Nanobody design against a yippee-like protein from Mamiellaceae

This site on the Mamiellaceae protein yippee-like poses a problem of mixed chemistry. A loop offers backbone hydrogen-bonding groups among hydrophobic side chains, with aspartates at one end and lysines nearby. A binder has to cover the nonpolar surface while accommodating charges of both signs.

Target sequence: MPASSSPPILPVPCVRLAGDRIYSCAVCRTHTSFHDDVISKAFQGRHGRAYLFNDVALPNVVLGEKEDRLLMSGLHTVRDLRCVKCQTTLGWKYEIAWERSQKYKEGKFILEKALVVCEW

Starting nanobody (VHH): QVQLQESGGGLVQPGGSLRLSCAASGFTFSDYGMRWYRQAPGEEREFVAFISISGSITNYADSVKGRFTISRDNGKNTLYLQMNSLKPEDTAVYFCVAKFDFGPESWGQGTQVTVSS

Structure prediction before any mutation:
């Protein structure tokens, strides 16, 4: 077999979520999350209201680099969360919340209301 | 304006049960994850339980897990805490809390639970 040939690199396929009440990227409709994973809708993103999620469809998103961000609720370390298909920045993941009162956010995800749509 | 009113507290013997309620108004209750906290005299407020907007996600402090159950009725704008197998260390004022990203958290006035032995 030719020593210089390699198999094509296949992308990680997007998953289709099965179940009730699913959110999708507003731009390309890639599935992002379940409504049952919404912790609270009373959050603020860059472009208005945002939803705090316990989990998202991780194969369908890409995490950016860690950055420190001073939010109205204090200093946080976050990673931007982008749609894997269209690269739209949908929100972010909280890696570290440096204020004790904000620790409940660690490991959770913000999706901006304007950048997701309901499938139901 | 956000209003939270707890009720259902009282005096109970160890091993007994109580059901706390929290009536909510002044906001869209079904948009908010809700929590119970408690505070014993001279101590800091302690997390007790959390419930997500649909009720599908719950979380409990280790000290109450298996004994307490948080629930909600979004049609009645009411949050509940069923407290079973009560112990003297559960004695505290219990508060319901609506969690916001910014600004002050909204807290009720609290309801006293006393477990005497």
């Amino acid at each position: 077999m030719p020593a210089s040939s390699s198999p094509p690199i296949l992308p990680v396929p997007c998953v289709r979520l099965a179940g009730d009440r699913i959110y999708s990227c507003a731009v390309c409709r890639t599935h992002t999350s379940f409504h049952d994973d919404v912790i609270s809708k009373a959050f603020q993103g860059r472009h208005g209201r945002a939803y705090l999620f316990n989990d998202v469809a991780l194969p369908n998103v890409v995490l950016g680099e860690k950055e420190d961000r001073l939010l109205m609720s204090g200093l946080h370390t976050v990673r931007d969360l982008r749609c894997v298909k269209c690269q739209t920045t949908l929100g972010w993941k909280y890696e570290i919340a440096w204020e004790r009162s904000q620790k409940y956010k660690e490991g959770k995800f913000i999706l901006e209301k304007a950048l997701v749509v309901c499938e139901w | 304006q956000v209003q939270l009113q707890e009720s259902g507290g009282g005096l109970v013997q160890p091993g007994g049960s109580l059901r706390l309620s929290c009536a909510a108004s002044g906001f869209t209750f079904s948009d908010y994850g809700m929590r119970w906290y408690r505070q014993a005299p001279g101590e800091e407020r302690e997390f007790v339980a959390f419930i997500s907007i649909s009720g599908s996600i719950t979380n409990y402090a280790d000290s109450v897990k298996g004994r307490f159950t948080i629930s909600r009725d979004n049609g009645k704008n009411t949050l509940y805490l069923q407290m079973n197998s009560l112990k003297p260390e559960d004695t505290a004022v219990y508060f319901c809390v609506a969690k916001f990203d910014f600004g002050p958290e909204s807290w009720g006035q609290g309801t006293q639970v006393t477990v005497s032995s």

None of these binders has been made or assayed, so all structures and binding effects are predictions. Residues are numbered sequentially along each chain, not by an antibody scheme. Each candidate carries one or more swaps made in the parent, the best binder so far.

In the starting model, the binder's CDR2 lies against target D36 through I39, and CDR1 meets target K41 and A42. CDR3 continues along target A42 through Q44 and reaches M72 and K105.

1. D31E, in CDR1, is predicted to be harmless. Glutamate keeps the backbone hydrogen bond and packing with target K41, while its salt bridge moves from K41 to target R49. One ion pair appears to be worth about as much as the other, and the parent stays.

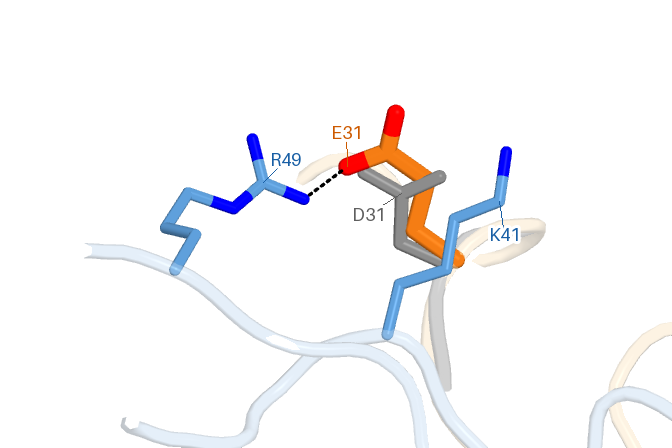
D31E near target K41 and R49, with the old side chain gray, the new one orange and target residues blue. These views use one predicted model apiece and draw its polar contacts as dashes; only those that persist from model to model count as bonds in the text.

2. F50W, in CDR2, comes out far behind in the prediction. The parent's phenylalanine rests on target I39, but the candidate cannot be placed reliably on the target. The larger ring may be hard to accommodate in this parent, though there are no contacts to confirm it.

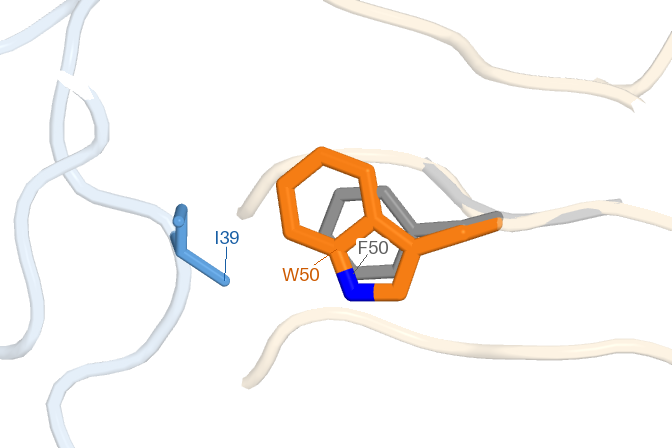
F50W laid onto the parent's pose, beside target I39.

3. I57H, also in CDR2, is predicted to weaken binding. Isoleucine lies against target D37 and N54, whereas histidine leaves the binding pose uncertain. A flat, polar ring may be a poor substitute for that aliphatic contact.

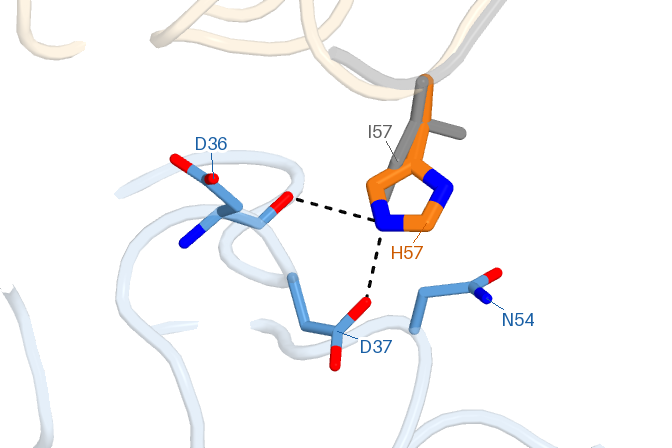
I57H with target D36, D37 and N54.

4. K99I, in CDR3, is predicted to stabilize the complex greatly. Lysine only grazes target S40, A42, S101 and Y104. Isoleucine packs against S40, F43 and Y104, and its backbone hydrogen-bonds to S40. New hydrogen bonds also link the binder backbone at G33 to target S40, and at I53 to target I39. A branched hydrocarbon probably suits this aromatic patch better than a charge does, letting the neighboring loops settle. This candidate becomes the parent.

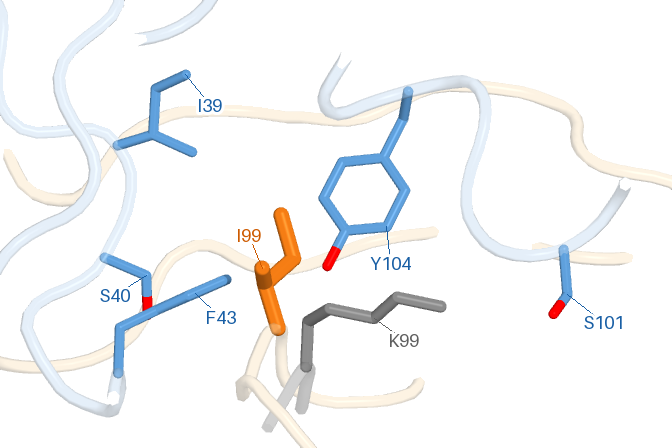
K99I among target I39, S40, F43, S101 and Y104.

5. G33E, in CDR1, comes out behind in the prediction. Glycine's backbone hydrogen-bonds to target I39 and S40, and glutamate trades those bonds for packing on I39. Binder I99 also loses hold of target S40, and binder D31 shifts its salt bridge from target K41 to R49. The added side chain seems to obstruct the close approach of the backbones.

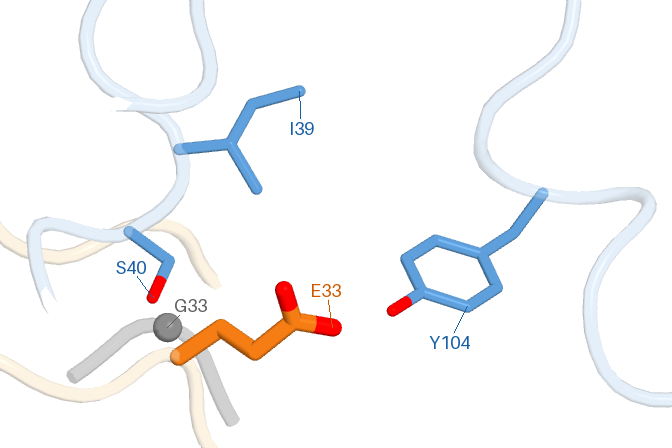
G33E with target I39, S40 and Y104.

6. I53W+G103L, in CDR2 and CDR3, is predicted to be very harmful. Tryptophan keeps hydrogen bonds to target V38 and I39, but packs against H35 and V38 where isoleucine covers V38 and K41. Binder position 103 has no lasting target contact before or after, while its neighbor F102 loses target S73. The harm cannot be assigned to either swap alone.

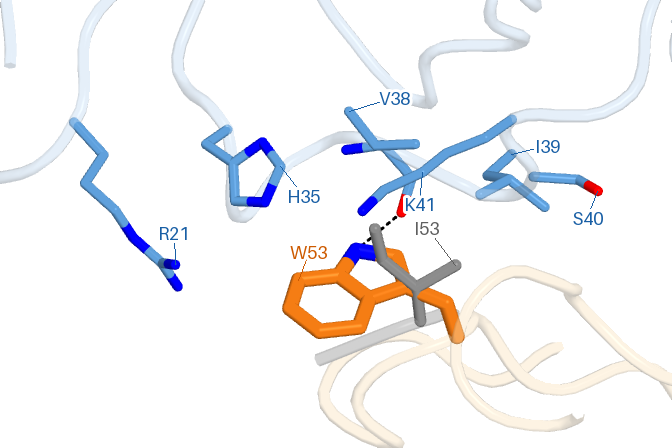
I53W with target R21, H35 and V38 through K41.

7. D101Q, in CDR3, is predicted to weaken binding sharply. Aspartate forms a salt bridge with target K105 and a backbone hydrogen bond with target A42. Glutamine loses both, although it still contacts target F43 and Q44 and its backbone bonds to K105. A neutral, longer side chain apparently cannot reproduce the aspartate's fit.

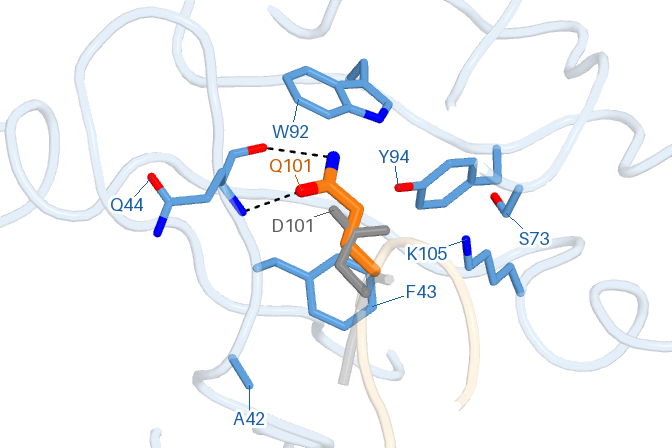
D101Q with target residues including A42, F43, Q44 and K105.

8. G33A+F100R, in CDR1 and CDR3, falls far behind in the prediction. In the parent, G33 hydrogen-bonds to target I39 and S40, and F100 leans on target A42. The candidate has no dependable pose, so crowding at 33, the new charge at 100, or both could be responsible.

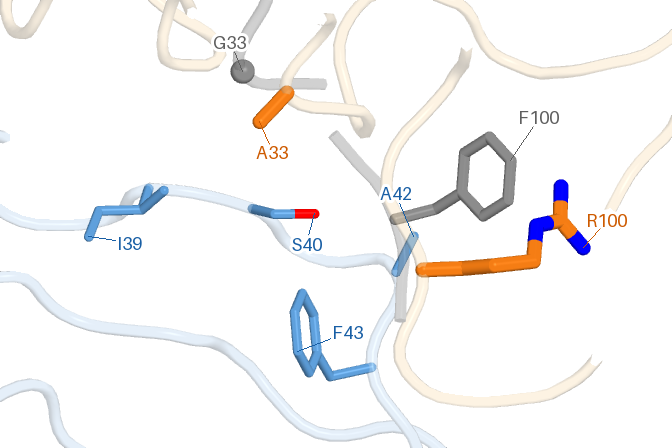
G33A+F100R with target I39, S40, A42 and F43.

9. F50W, now in the parent carrying K99I, comes out ahead in the prediction and is carried forward. Tryptophan covers target I39 as phenylalanine does, and binder I57 regains contact with target D37. Only K99I separates this candidate from the second, so the effect of the larger ring depends on position 99. Perhaps a better-seated interface can use the extra nonpolar surface.

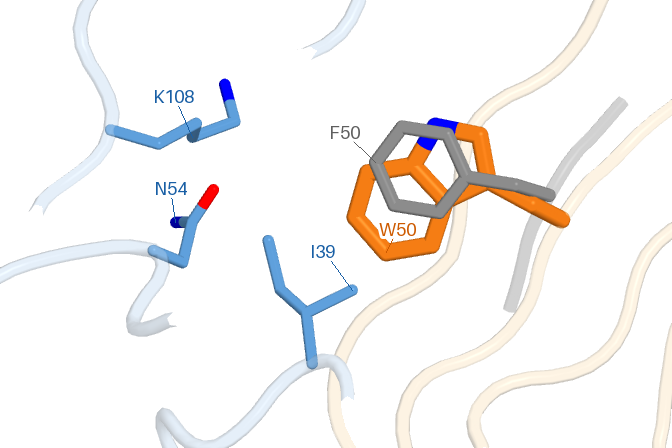
F50W with target I39, N54 and K108.

10. D31E, repeated in the new parent, leaves predicted binding about the same and is not kept. The backbone hydrogen bond and packing with target K41 persist, but the salt bridge disappears. That particular ion pair therefore looks dispensable.

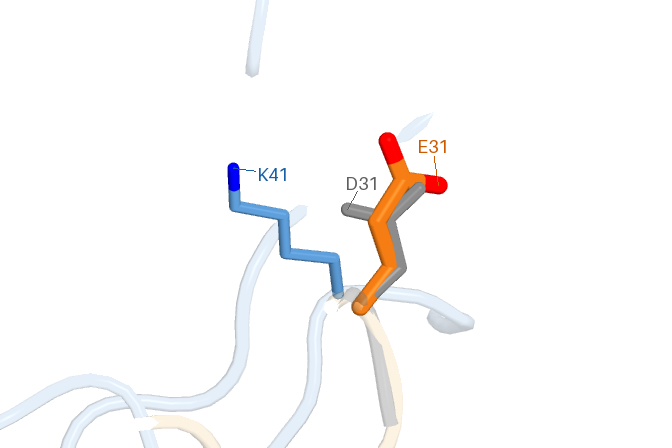
D31E beside target K41.

11. D31S is predicted to destabilize the complex severely. In place of the aspartate's contacts with target K41, there is no trustworthy pose at all. Since glutamate is tolerated even without a salt bridge, what matters may be a negative charge in the general vicinity of target K41 and R49.

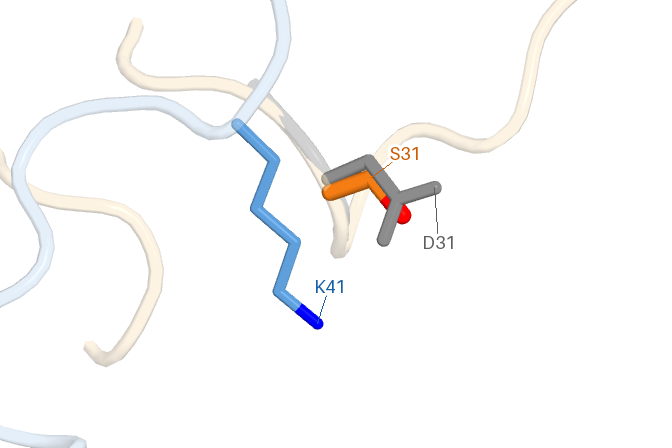
D31S superimposed on the parent's pose, beside target K41.

12. S52Q, in CDR2, comes out far behind in the prediction. Serine makes only glancing contact, while glutamine hydrogen-bonds to the backbone of target D36 and V38 and packs against I39. However, binder I53 loses its backbone bond to target V38 and its packing on K41, and binder S54 loses its bond to target D36. The new contacts seem to cost more in displaced neighbors than they return.

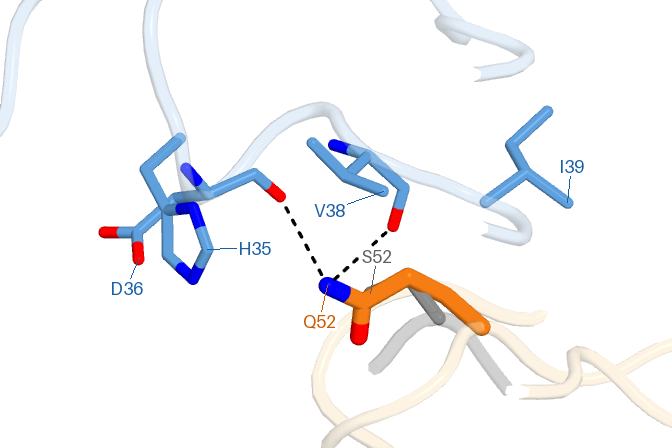
S52Q with target H35, D36, V38 and I39.

13. G33L+I51T, in CDR1 and CDR2, is predicted to be harmful. Leucine reaches target I39 and Y104 but forfeits glycine's hydrogen bonds to I39 and S40. Threonine gives up a faint contact with I39, and CDR2 loses hydrogen bonds to target D36 and V38. The resemblance to G33E suggests crowding at 33, although the swaps are not separated here.

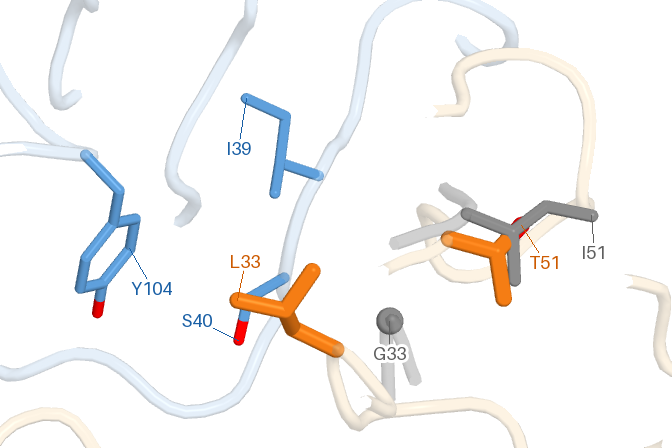
G33L+I51T with target I39, S40 and Y104.

14. S56H, in CDR2, comes out level in the prediction, so the parent stands. Serine hydrogen-bonds to the backbone of target D36, and histidine bonds to its side chain instead while still packing against it. Binder S54 loses its bond to D36 and binder I57 its contact with target D37, which suggests that this edge can rearrange cheaply.

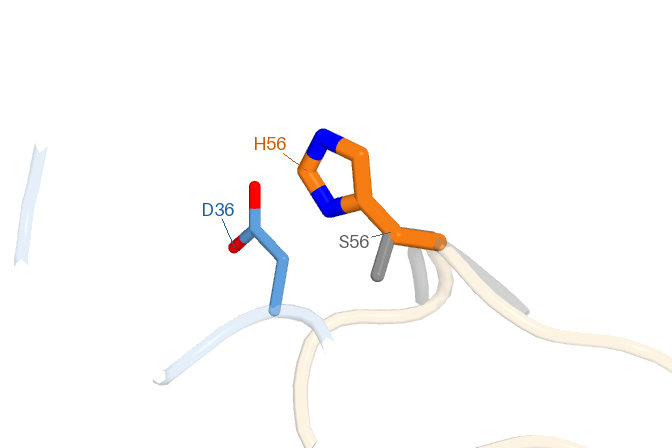
S56H beside target D36.

15. I99P is predicted to weaken binding drastically. Isoleucine sits against target I39, S40, F43 and Y104, with a backbone hydrogen bond to S40, whereas the proline candidate finds no convincing pose. Proline lacks a backbone NH and restricts the chain, so it could disrupt both the bonding and the shape of CDR3.

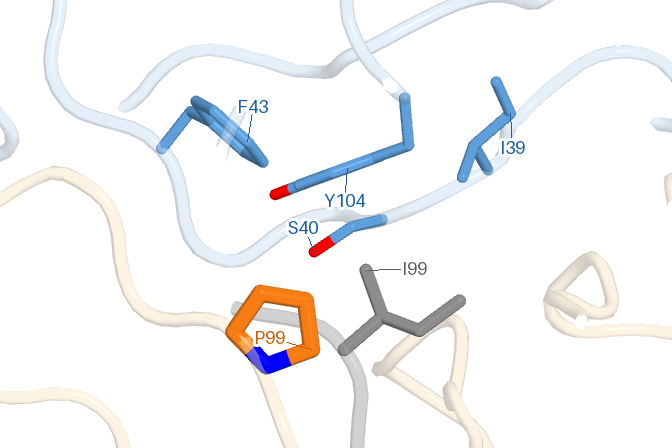
I99P with target I39, S40, F43 and Y104.

16. I51N is predicted to be harmless, but offers no gain and is not adopted. Isoleucine only brushes target I39, and asparagine makes no persistent contact. Binder W50 picks up target K108, possibly offsetting the contacts that binder G33 and I53 lose along target I39 through K41.

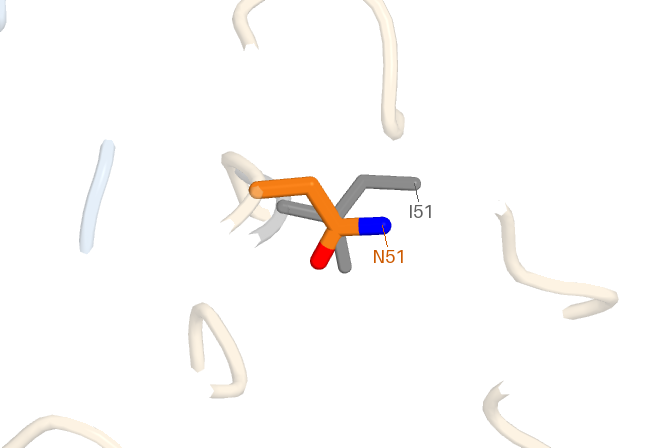
I51N, with no target residue close enough to be drawn.

17. D101E is predicted to destabilize the complex strongly. Glutamate retains the hydrogen bonds to target A42 and Q44, the packing on F43 and the salt bridge with K105. Only binder F102's contact with target S73 is lost, so the contacts do not explain so large a drop. Taken with D101Q, the result suggests that side-chain length matters and that charge alone is insufficient.

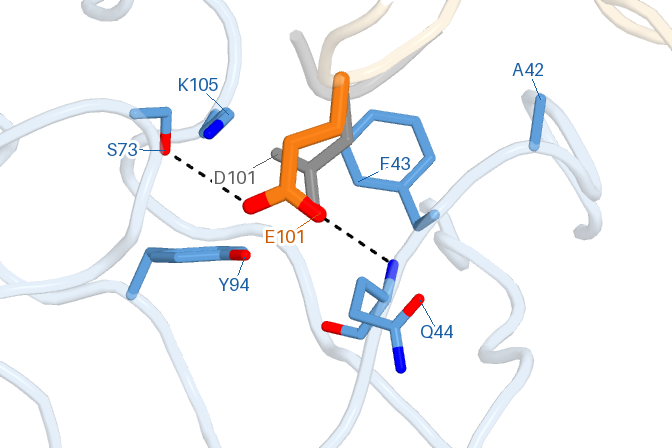
D101E with target A42, F43, Q44, S73, Y94 and K105.

18. S56Y makes little difference to predicted binding, and the parent is retained. Tyrosine still lies against target D36 but lacks serine's hydrogen bond, and binder I57 slips off target D37. As with histidine, the position appears to have room for a ring without benefiting from one.

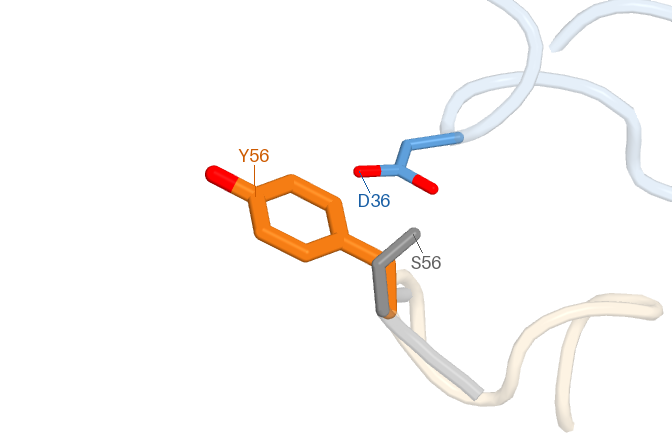
S56Y beside target D36.

19. R35W+F100D, in CDR1 and CDR3, is predicted to strengthen binding, and both swaps are kept. R35 has no stable target contact in the parent, while W35 packs against target Y104. Position 100 bonds to Y104 through its backbone with either side chain. The backbone of binder D101 gains hydrogen bonds to target Y104 and K105, and that of F102 to target Q102. In exchange, binder G33 and I53 lose their bonds to target S40 and I39, respectively, and F102 leaves target Q44. Aromatic packing and a reseated CDR3 plausibly outweigh these losses, but neither swap can be credited alone.

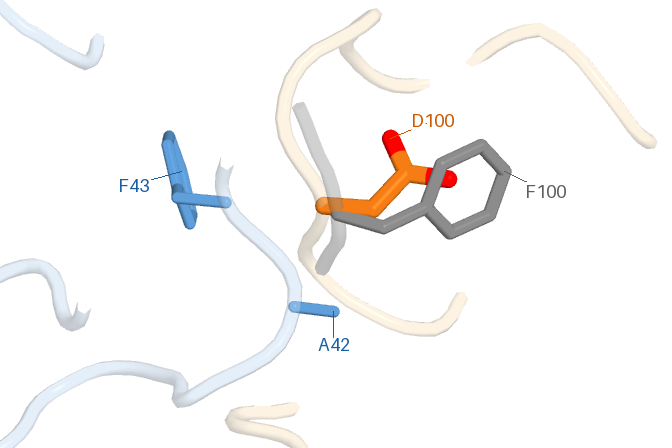
F100D with target A42 and F43.

The best design overall is R35W+F50W+K99I+F100D. It comes out far ahead of the starting nanobody in the prediction, with a confidently modelled interface.

Final sequence: QVQLQESGGGLVQPGGSLRLSCAASGFTFSDYGMWWYRQAPGEEREFVAWISISGSITNYADSVKGRFTISRDNGKNTLYLQMNSLKPEDTAVYFCVAIDDFGPESWGQGTQVTVSS

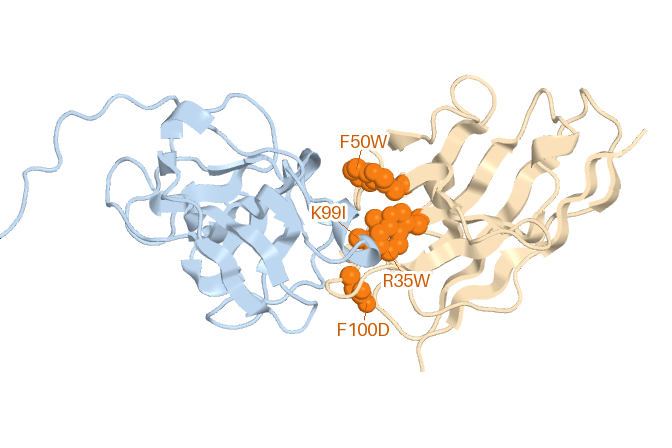
The whole final complex, with the target pale blue, the binder pale orange and side chains that differ from the start as orange spheres.

The predictions favor a binder that hydrogen-bonds along the backbone of target V38 through Q44 and covers target I39, F43 and Y104 with nonpolar side chains. Isoleucine at binder position 99 is the clearest contributor. Tryptophan at 50 is predicted to help once I99 is present, and tryptophan at 35 is supported only together with aspartate at 100. Around this core, the models prefer aspartate specifically at 101, facing target K105, and either acidic residue at 31, near target K41.

They also favor keeping binder G33 and S52 small and retaining isoleucine at 57, while positions 51 and 56 tolerate the single swaps tried. The changes to avoid are proline at 99, serine at 31, a longer side chain at 101, and added bulk at 33 or 52, along with the pairs I53W+G103L and G33A+F100R. Where the two backbones run close together, extra side-chain contact is generally not predicted to repay the hydrogen bonds it displaces.